Scientist: The target is an alpha/beta hydrolase from Lactobacillus nasalidis: AKTGENDQARWLSRYLNDSGILTFTFEAADYASALAGYHLAFDELRADDRVASEYIAFAGYDLAGRAAGVAASEIGRSVRGVFLMSPVLEAGDEDKIQAYPGRGYIVAGSEDDQAPLAGLEQLAKQMKQGELLQMRGAGHEYRPEDWERAGMLLRTWVLTGLN

The starting minibinder is: NSLEIKEGNVRILVAKLISSKTGKEYYKIRVERSYIDKKGVILIATKLLPIDRPEATPEEVYEENAEEIAEILERQKRFFDLFKKLE

Backbone model:
């Protein structure tokens, strides 16, 4: 294992790339950096010849899940959808994310005590096009099998055409 | 006052509720589809409806929204059919 890098994001990117899905990943030390990162990544992807601009989606776990949702709400419909894995939200974030008009999958672990299922279900319910994905048996800290399950779910969603 | 339909891996709930924020009655339609393997995954779509016919029953609300519920169920089915194919 390497130090100082996000091994889970690298694994997920490779997994999606093996299925023919273009990914853009970045490192961020805190919420503000993550939020800025999604805005920068969006601008980069819109400029990329290989990207159909109507199929740009954000995915994020924990702090990045919070940032992905808020960034998508700030950009709007040009972000086709979000896949928020166990996002840890602060006061006011729910109002912002629920205003996002695009498709939103909220992934919740049934055993998660940091991003509780009930709160994430409430978020999904109040989003314009939200849907809850409950992963039974998952806690907040995803084990390798949880990452594999989440990766398979994300891949499936992308291959449905981000529906 | 509610209607629950459970058939295989599908569960549909239609319930009349009172908003704690506004005090007004509304209907919640919750559509679940489960994928049962070693781990288990559930897709849950929820629709919230204001009540403009206070005498409406959960069964009537279900019938009035049957087309949308079917669309949700079909999308959930396509998702899990593809998920299974890709595993």
């Amino acid at each position: 294992a390497k130090t100082g890098e996000n091994d889970q994001a690298r694994w997920l990117s490779r997994y999606l790339n093996d299925s023919g899905i273009l990914t853009f990943t970045f490192e961020a030390a805190d919420y503000a950096s993550a939020l800025a990162g999604y805005h920068l990544a969006f601008d980069e992807l819109r400029a990329d010849d290989r990207v159909a601009s109507e199929y740009i989606a954000f995915a994020g776990y924990d702090l990045a899940g919070r940032a992905a949702g808020v960034a998508a709400s700030e950009i709007g419909r040009s972000v086709r959808g979000v896949f928020l894995m166990s996002p840890v939200l602060e006061a006011g974030d729910e109002d912002k994310i629920q205003a996002y008009p695009g498709r939103g999958y909220i992934v919740a672990g049934s055993e998660d005590d940091q991003a509780p299922l009930a709160g994430l279900e409430q978020l999904a319910k109040q989003m314009k096009q939200g849907e809850l994905l409950q992963m039974r048996g998952a806690g907040h800290e995803y084990r390798p099998e949880d990452w594999e399950r989440a990766g398979m779910l994300l891949r499936t969603w992308v291959l449905t055409g981000l529906n | 006052n509610s209607l629950e339909i459970k058939e295989g891996n599908v569960r549909i709930l239609v319930a009349k509720l009172i908003s704690s924020k506004t005090g007004k009655e509304y209907y919640k339609i919750r559509v679940e589809r489960s994928y049962i393997d070693k781990k288990g995954v559930i897709l849950i779509a929820t629709k919230l409806l204001p009540i403009d016919r206070p005498e409406a029953t959960p069964e009537e609300v279900y019938e009035e929204n049957a087309e949308e519920i079917a669309e949700i169920l079909e999308r959930q089915k396509r998702f899990f059919d593809l998920f299974k194919k890709l595993e």

Colleague: Every structure and binding outcome here is computed, not measured.

Scientist: Is binding worse or better with Y27→W + K39→D in the binder?

Colleague: Better, the predictions say, so both carry forward. Neither Y27 nor W27 steadily contacts the target. The loop residue K39 lay against the target's R149 and hydrogen-bonded to it and to the E145 backbone, while D39 only grazes R136 and R149. An acid may suit those arginines better than a lysine, though W27 could also contribute.

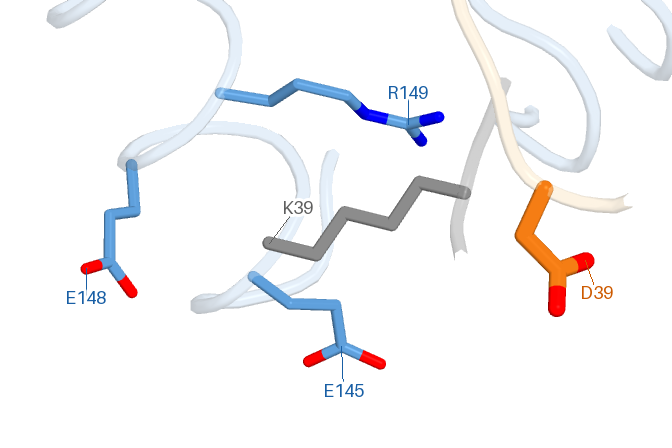
K39→D near the target's E145, E148 and R149, with the old side chain gray, the new one orange and target residues blue. Each close-up shows one of several predicted models, with close polar atoms joined by dashes; the text counts only contacts that most of the models share.

Scientist: Suppose A45→E + R75→N were present. Would this become a poorer binder?

Colleague: Yes, a far poorer one by prediction, with no reliable placement on the target. A45, on the binder's fourth strand, rested against the target's E131, and R75, on its helix, formed a salt bridge with that glutamate. Adding a negative charge there while removing a positive one plausibly causes repulsion.

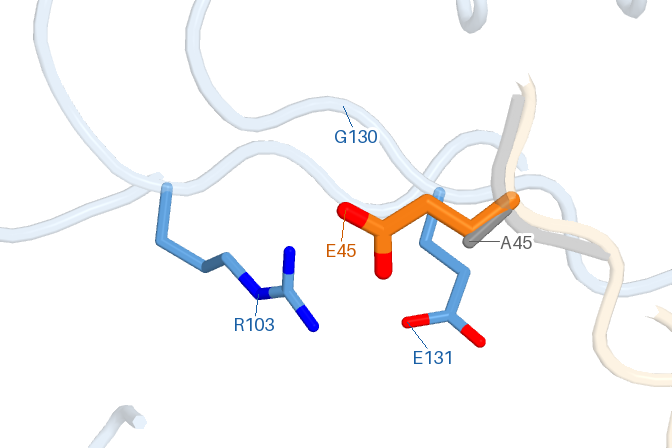
A45→E with the target's R103, G130 and E131.

Scientist: Does D39→S + L48→F make it a weaker binder?

Colleague: Yes, much weaker in the model. S39 skims the target's R136 and R149 as D39 did, and on the fourth strand F48 leans on the target's K125 as L48 did. These contacts don't explain the drop.

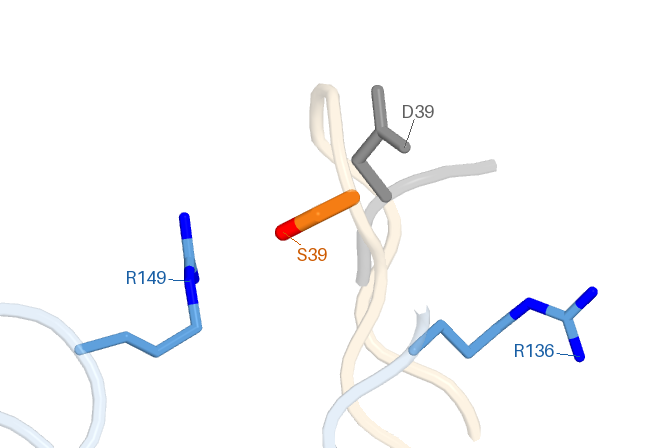
D39→S beside the target's R136 and R149.

Scientist: Is binding gained or reduced with K38→F + I42→Q + F79→H?

Colleague: Predicted binding is greatly reduced, and no dependable pose emerges. The backbone of the loop residue K38 bonded to the target's R136, and I42 paired strand to strand with its Q134. On the binder's helix, F79 nestled against the target's Y105, L153, T156 and W157. A polar histidine probably suits that greasy patch poorly, but the three effects can't be separated.

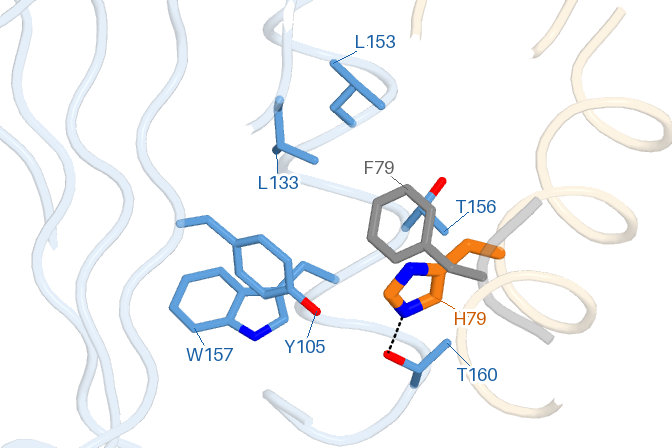
F79→H among the target's Y105, L133, L153, T156, W157 and T160.

Scientist: Is binding worse or better with G40→E + Q76→I + F79→N?

Colleague: Far worse, as computed, again without a trustworthy pose. G40, opening the fourth strand, made backbone hydrogen bonds to the target's R136 and R149, where a side chain might crowd it. Isoleucine can't reproduce the hydrogen bond from Q76 on the helix to the target's E131, and asparagine lacks F79's broad nonpolar face. Any of these could matter.

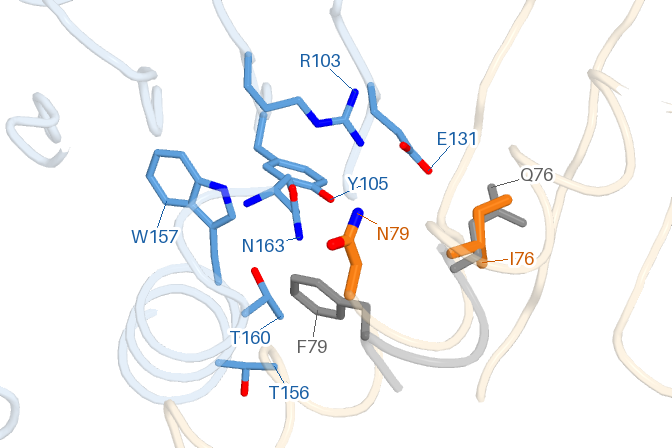
F79→N and Q76→I laid onto the earlier pose, near the target's Y105, E131, T156 and W157.

Scientist: Suppose I42→E + R53→K were present. Would it bind more poorly?

Colleague: No, it is expected to bind better, and becomes the best design so far. Loop position 53 has no lasting target contact either way. I42 paired its backbone with the target's Q134, whereas E42 pairs with R136 and adds a salt bridge to it, a likely source of the gain.

The pose shifts as well. The binder's Y26 and K28 reach the target's K125, and its D37 forms a salt bridge with R149. Meanwhile, the binder's G40, V41 and L43 let go of the target's R136, L153 and Y105, respectively.

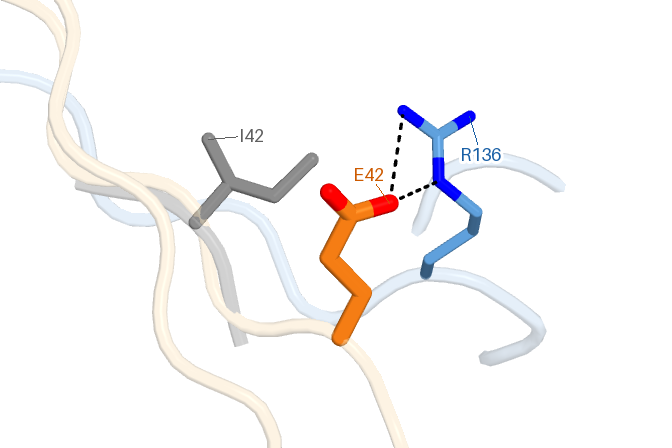
I42→E beside the target's R136, with the old binder laid onto the new pose.

Scientist: Might Y26→L + K28→R + K47→F weaken binding?

Colleague: Yes, it is modelled as weaker than the best design so far. On the third strand, Y26 hydrogen-bonded to the target's K125 and K28 lay against it, but neither replacement keeps hold. On the fourth, K47 bonded to the backbone of the target's G130, while F47 simply rests on E131. The lost polar contacts may outweigh the new packing.

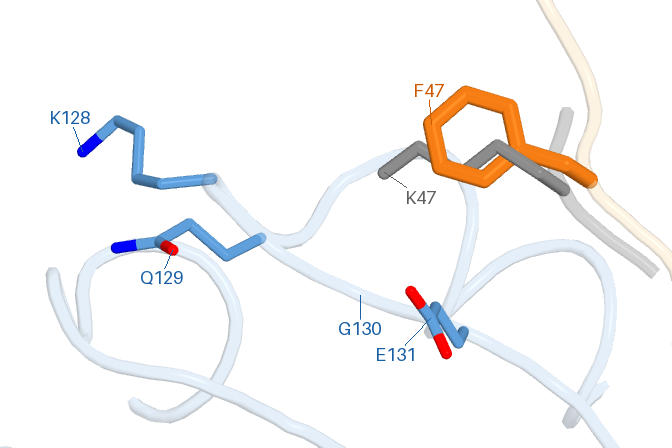
K47→F by the target's K128, Q129, G130 and E131.

Scientist: Is binding gained or reduced with R75→W + E87→K?

Colleague: Reduced, by prediction. R75 had a salt bridge with the target's E131 and touched N163, whereas W75 settles against T160. The binder's last residue only brushes the target, whether glutamate or lysine. Losing the salt bridge seems the likelier cause, consistent with the earlier variant containing R75→N.

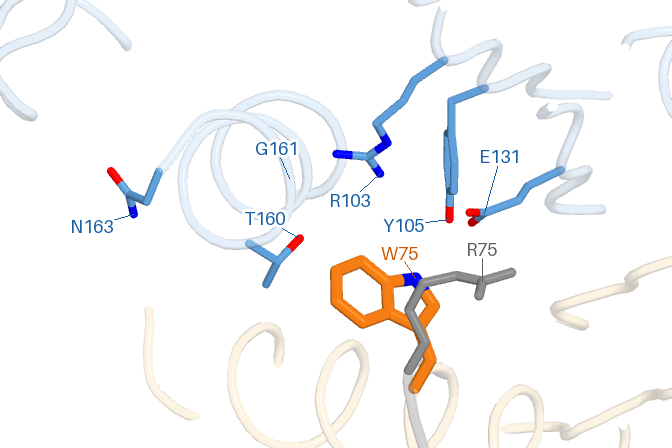
R75→W near the target's E131, T160 and N163.

Scientist: Is binding worse or better with I44→E + F79→L?

Colleague: The prediction is far worse. On the fourth strand, E44 keeps I44's backbone pairing with the target's Q134 and swaps packing for a hydrogen bond. L79 retains only the target's T156, losing Y105, L153 and W157, and several contacts elsewhere loosen. Leucine is hydrophobic too, so the ring's size and shape may matter, although E44 could share the blame.

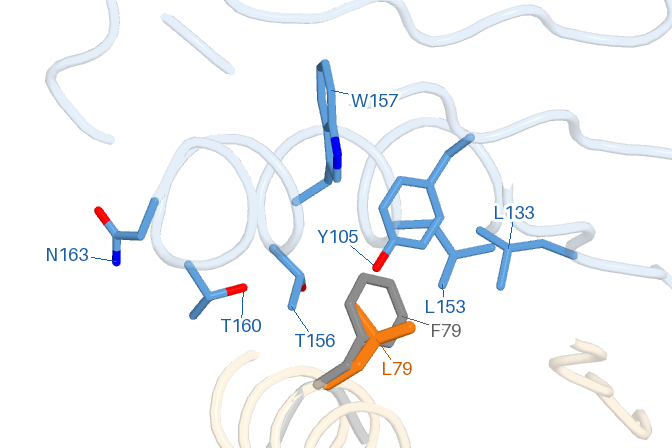
F79→L facing the target's Y105, L153, T156 and W157.

Scientist: Suppose D39→Q + L43→N were present. Would this be a poorer binder?

Colleague: Yes, a poorer one in the model. In the shifted pose, D39 has a salt bridge with the target's R149, which Q39 reduces to a hydrogen bond. L43, on the fourth strand, sat against the target's M135 and R149, but N43 scarcely reaches them. Both charge pairing and nonpolar packing diminish, and either could be responsible.

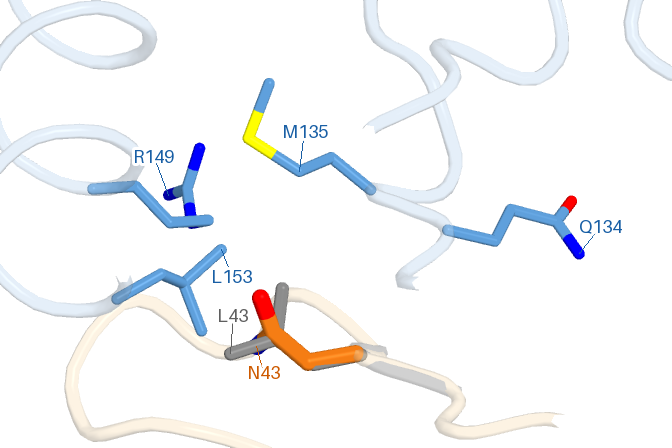
L43→N with the target's Q134, M135, R149 and L153.

Scientist: Could you tell me whether I44→A + A45→D weakens binding?

Colleague: It is predicted to weaken it greatly. A44 loses I44's packing and backbone pairing with the target's Q134, and just grazes L132. A45 had only glancing contacts, while D45 presses a negative charge against the target's E131. Poorer strand pairing and repulsion probably combine, and both variants with an acid at 45 fare badly.

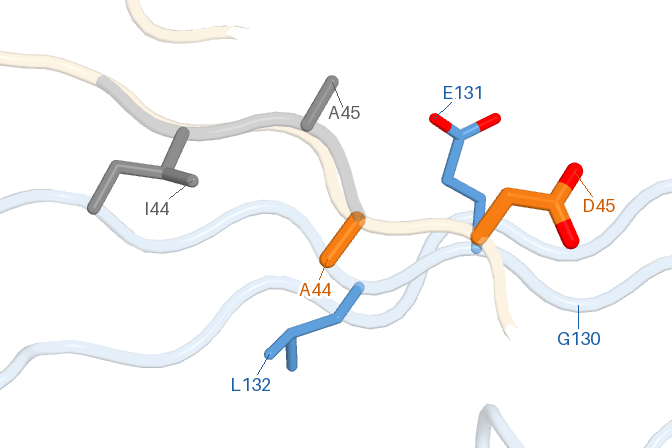
I44→A and A45→D by the target's G130, E131 and L132, with the old binder laid onto the new pose.

Scientist: Is binding gained or reduced with L43→E + F79→Q?

Colleague: Sharply reduced, as computed. E43 gains a salt bridge with the target's R149 but gives up L43's packing on M135. Q79 keeps only the target's T156 from F79's patch. Apparently the new charge pair can't make up for the lost hydrophobic contact.

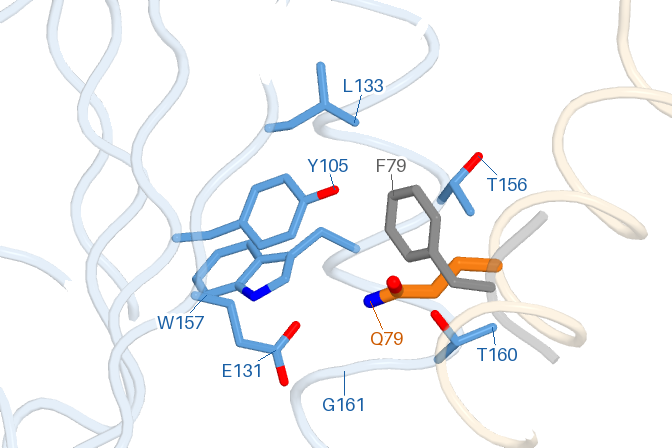
F79→Q near the target's Y105, L133, T156 and W157.

Scientist: Is binding worse or better with R30→Y + D39→Q + E42→P?

Colleague: Far worse by prediction, with no convincing pose. R30, on the third strand, had a salt bridge with the target's E121, as D39 did with R149 and E42 with R136. All those charges disappear. Proline also lacks the backbone NH used in strand pairing, which may add to the damage.

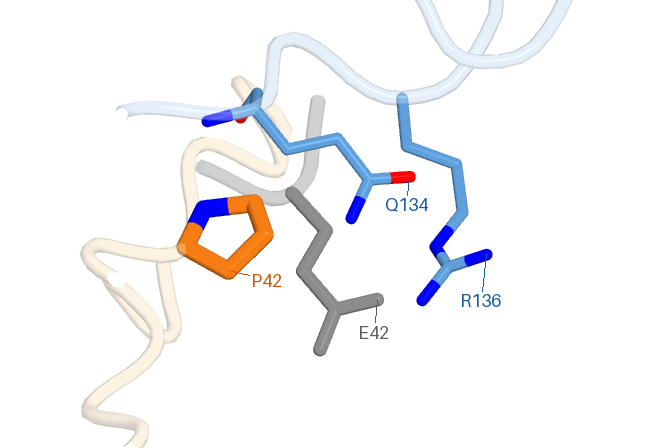
E42→P laid onto the earlier pose, beside the target's Q134 and R136.

Scientist: Suppose Q76→E + L86→F were present. Would it bind more poorly?

Colleague: No, it is predicted to be about as good as before, and the best design so far stays unchanged. Q76 now hardly touches the target's E131, and E76 makes no stable contact. At the helix's end, L86 packed against the target's R155 and bonded to it through the backbone. F86 loses that bond but spreads onto T156 and L159, perhaps an even trade.

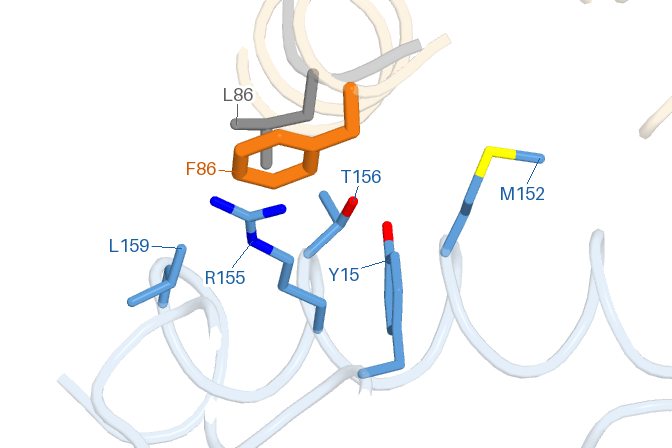
L86→F with the target's Y15, M152, R155, T156 and L159.

Scientist: Does A15→S + S20→E + K28→E make it a weaker binder?

Colleague: Not weaker but stronger, the model says, so all three are kept. Position 15, on the second strand, and 20, in a loop, have no consistent target contact before or after. K28 lay against the target's K125, positive beside positive. E28 keeps that packing and adds a salt bridge, making it the likeliest contributor, though it isn't tested alone.

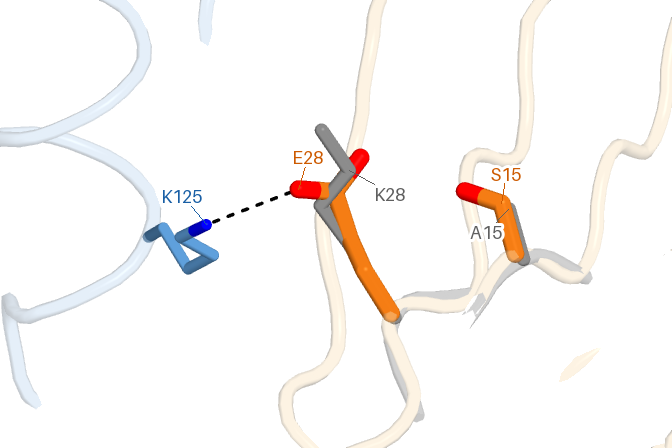
K28→E and A15→S, with the target's K125.

Scientist: Which design is best overall?

Colleague: This last one, carrying A15→S + S20→E + Y27→W + K28→E + K39→D + I42→E + R53→K. It is predicted to bind far better than the start, with a confidently modelled interface. Its sequence is: NSLEIKEGNVRILVSKLISEKTGKEYWEIRVERSYIDKDGVELIATKLLPIDKPEATPEEVYEENAEEIAEILERQKRFFDLFKKLE

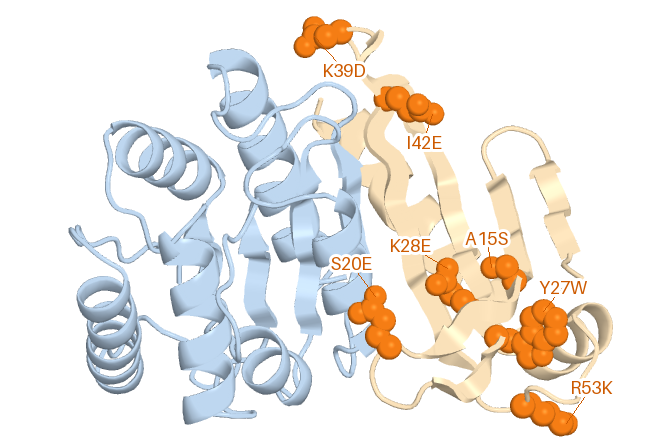
The final complex, with the target pale blue, the binder pale orange and side chains that differ from the start as orange spheres.

Scientist: What does this target want from a binder?

Colleague: The predictions favor a strand that pairs with the target's own, binder E42, I44 and T46 meeting R136, Q134 and L132, with a nonpolar L43 against L133 and M135. They also favor a hydrophobic helix face, with F79 on the target's Y105, L153, T156 and W157, flanked by the binder's F80, L82 and F83.

Around that core, they favor opposite charges. Binder acids at 37 and 39 meet the target's R149, one at 42 meets R136, and one at 28 meets K125, which also hydrogen-bonds to the binder's Y26. Binder arginines at 30 and 75 meet the target's E121 and E131.

They disfavor acids at binder position 45, smaller or polar replacements for F79, L43 and I44, proline in the pairing strand, and removing those salt bridges. Every variant combines substitutions, so each single-position preference remains an inference.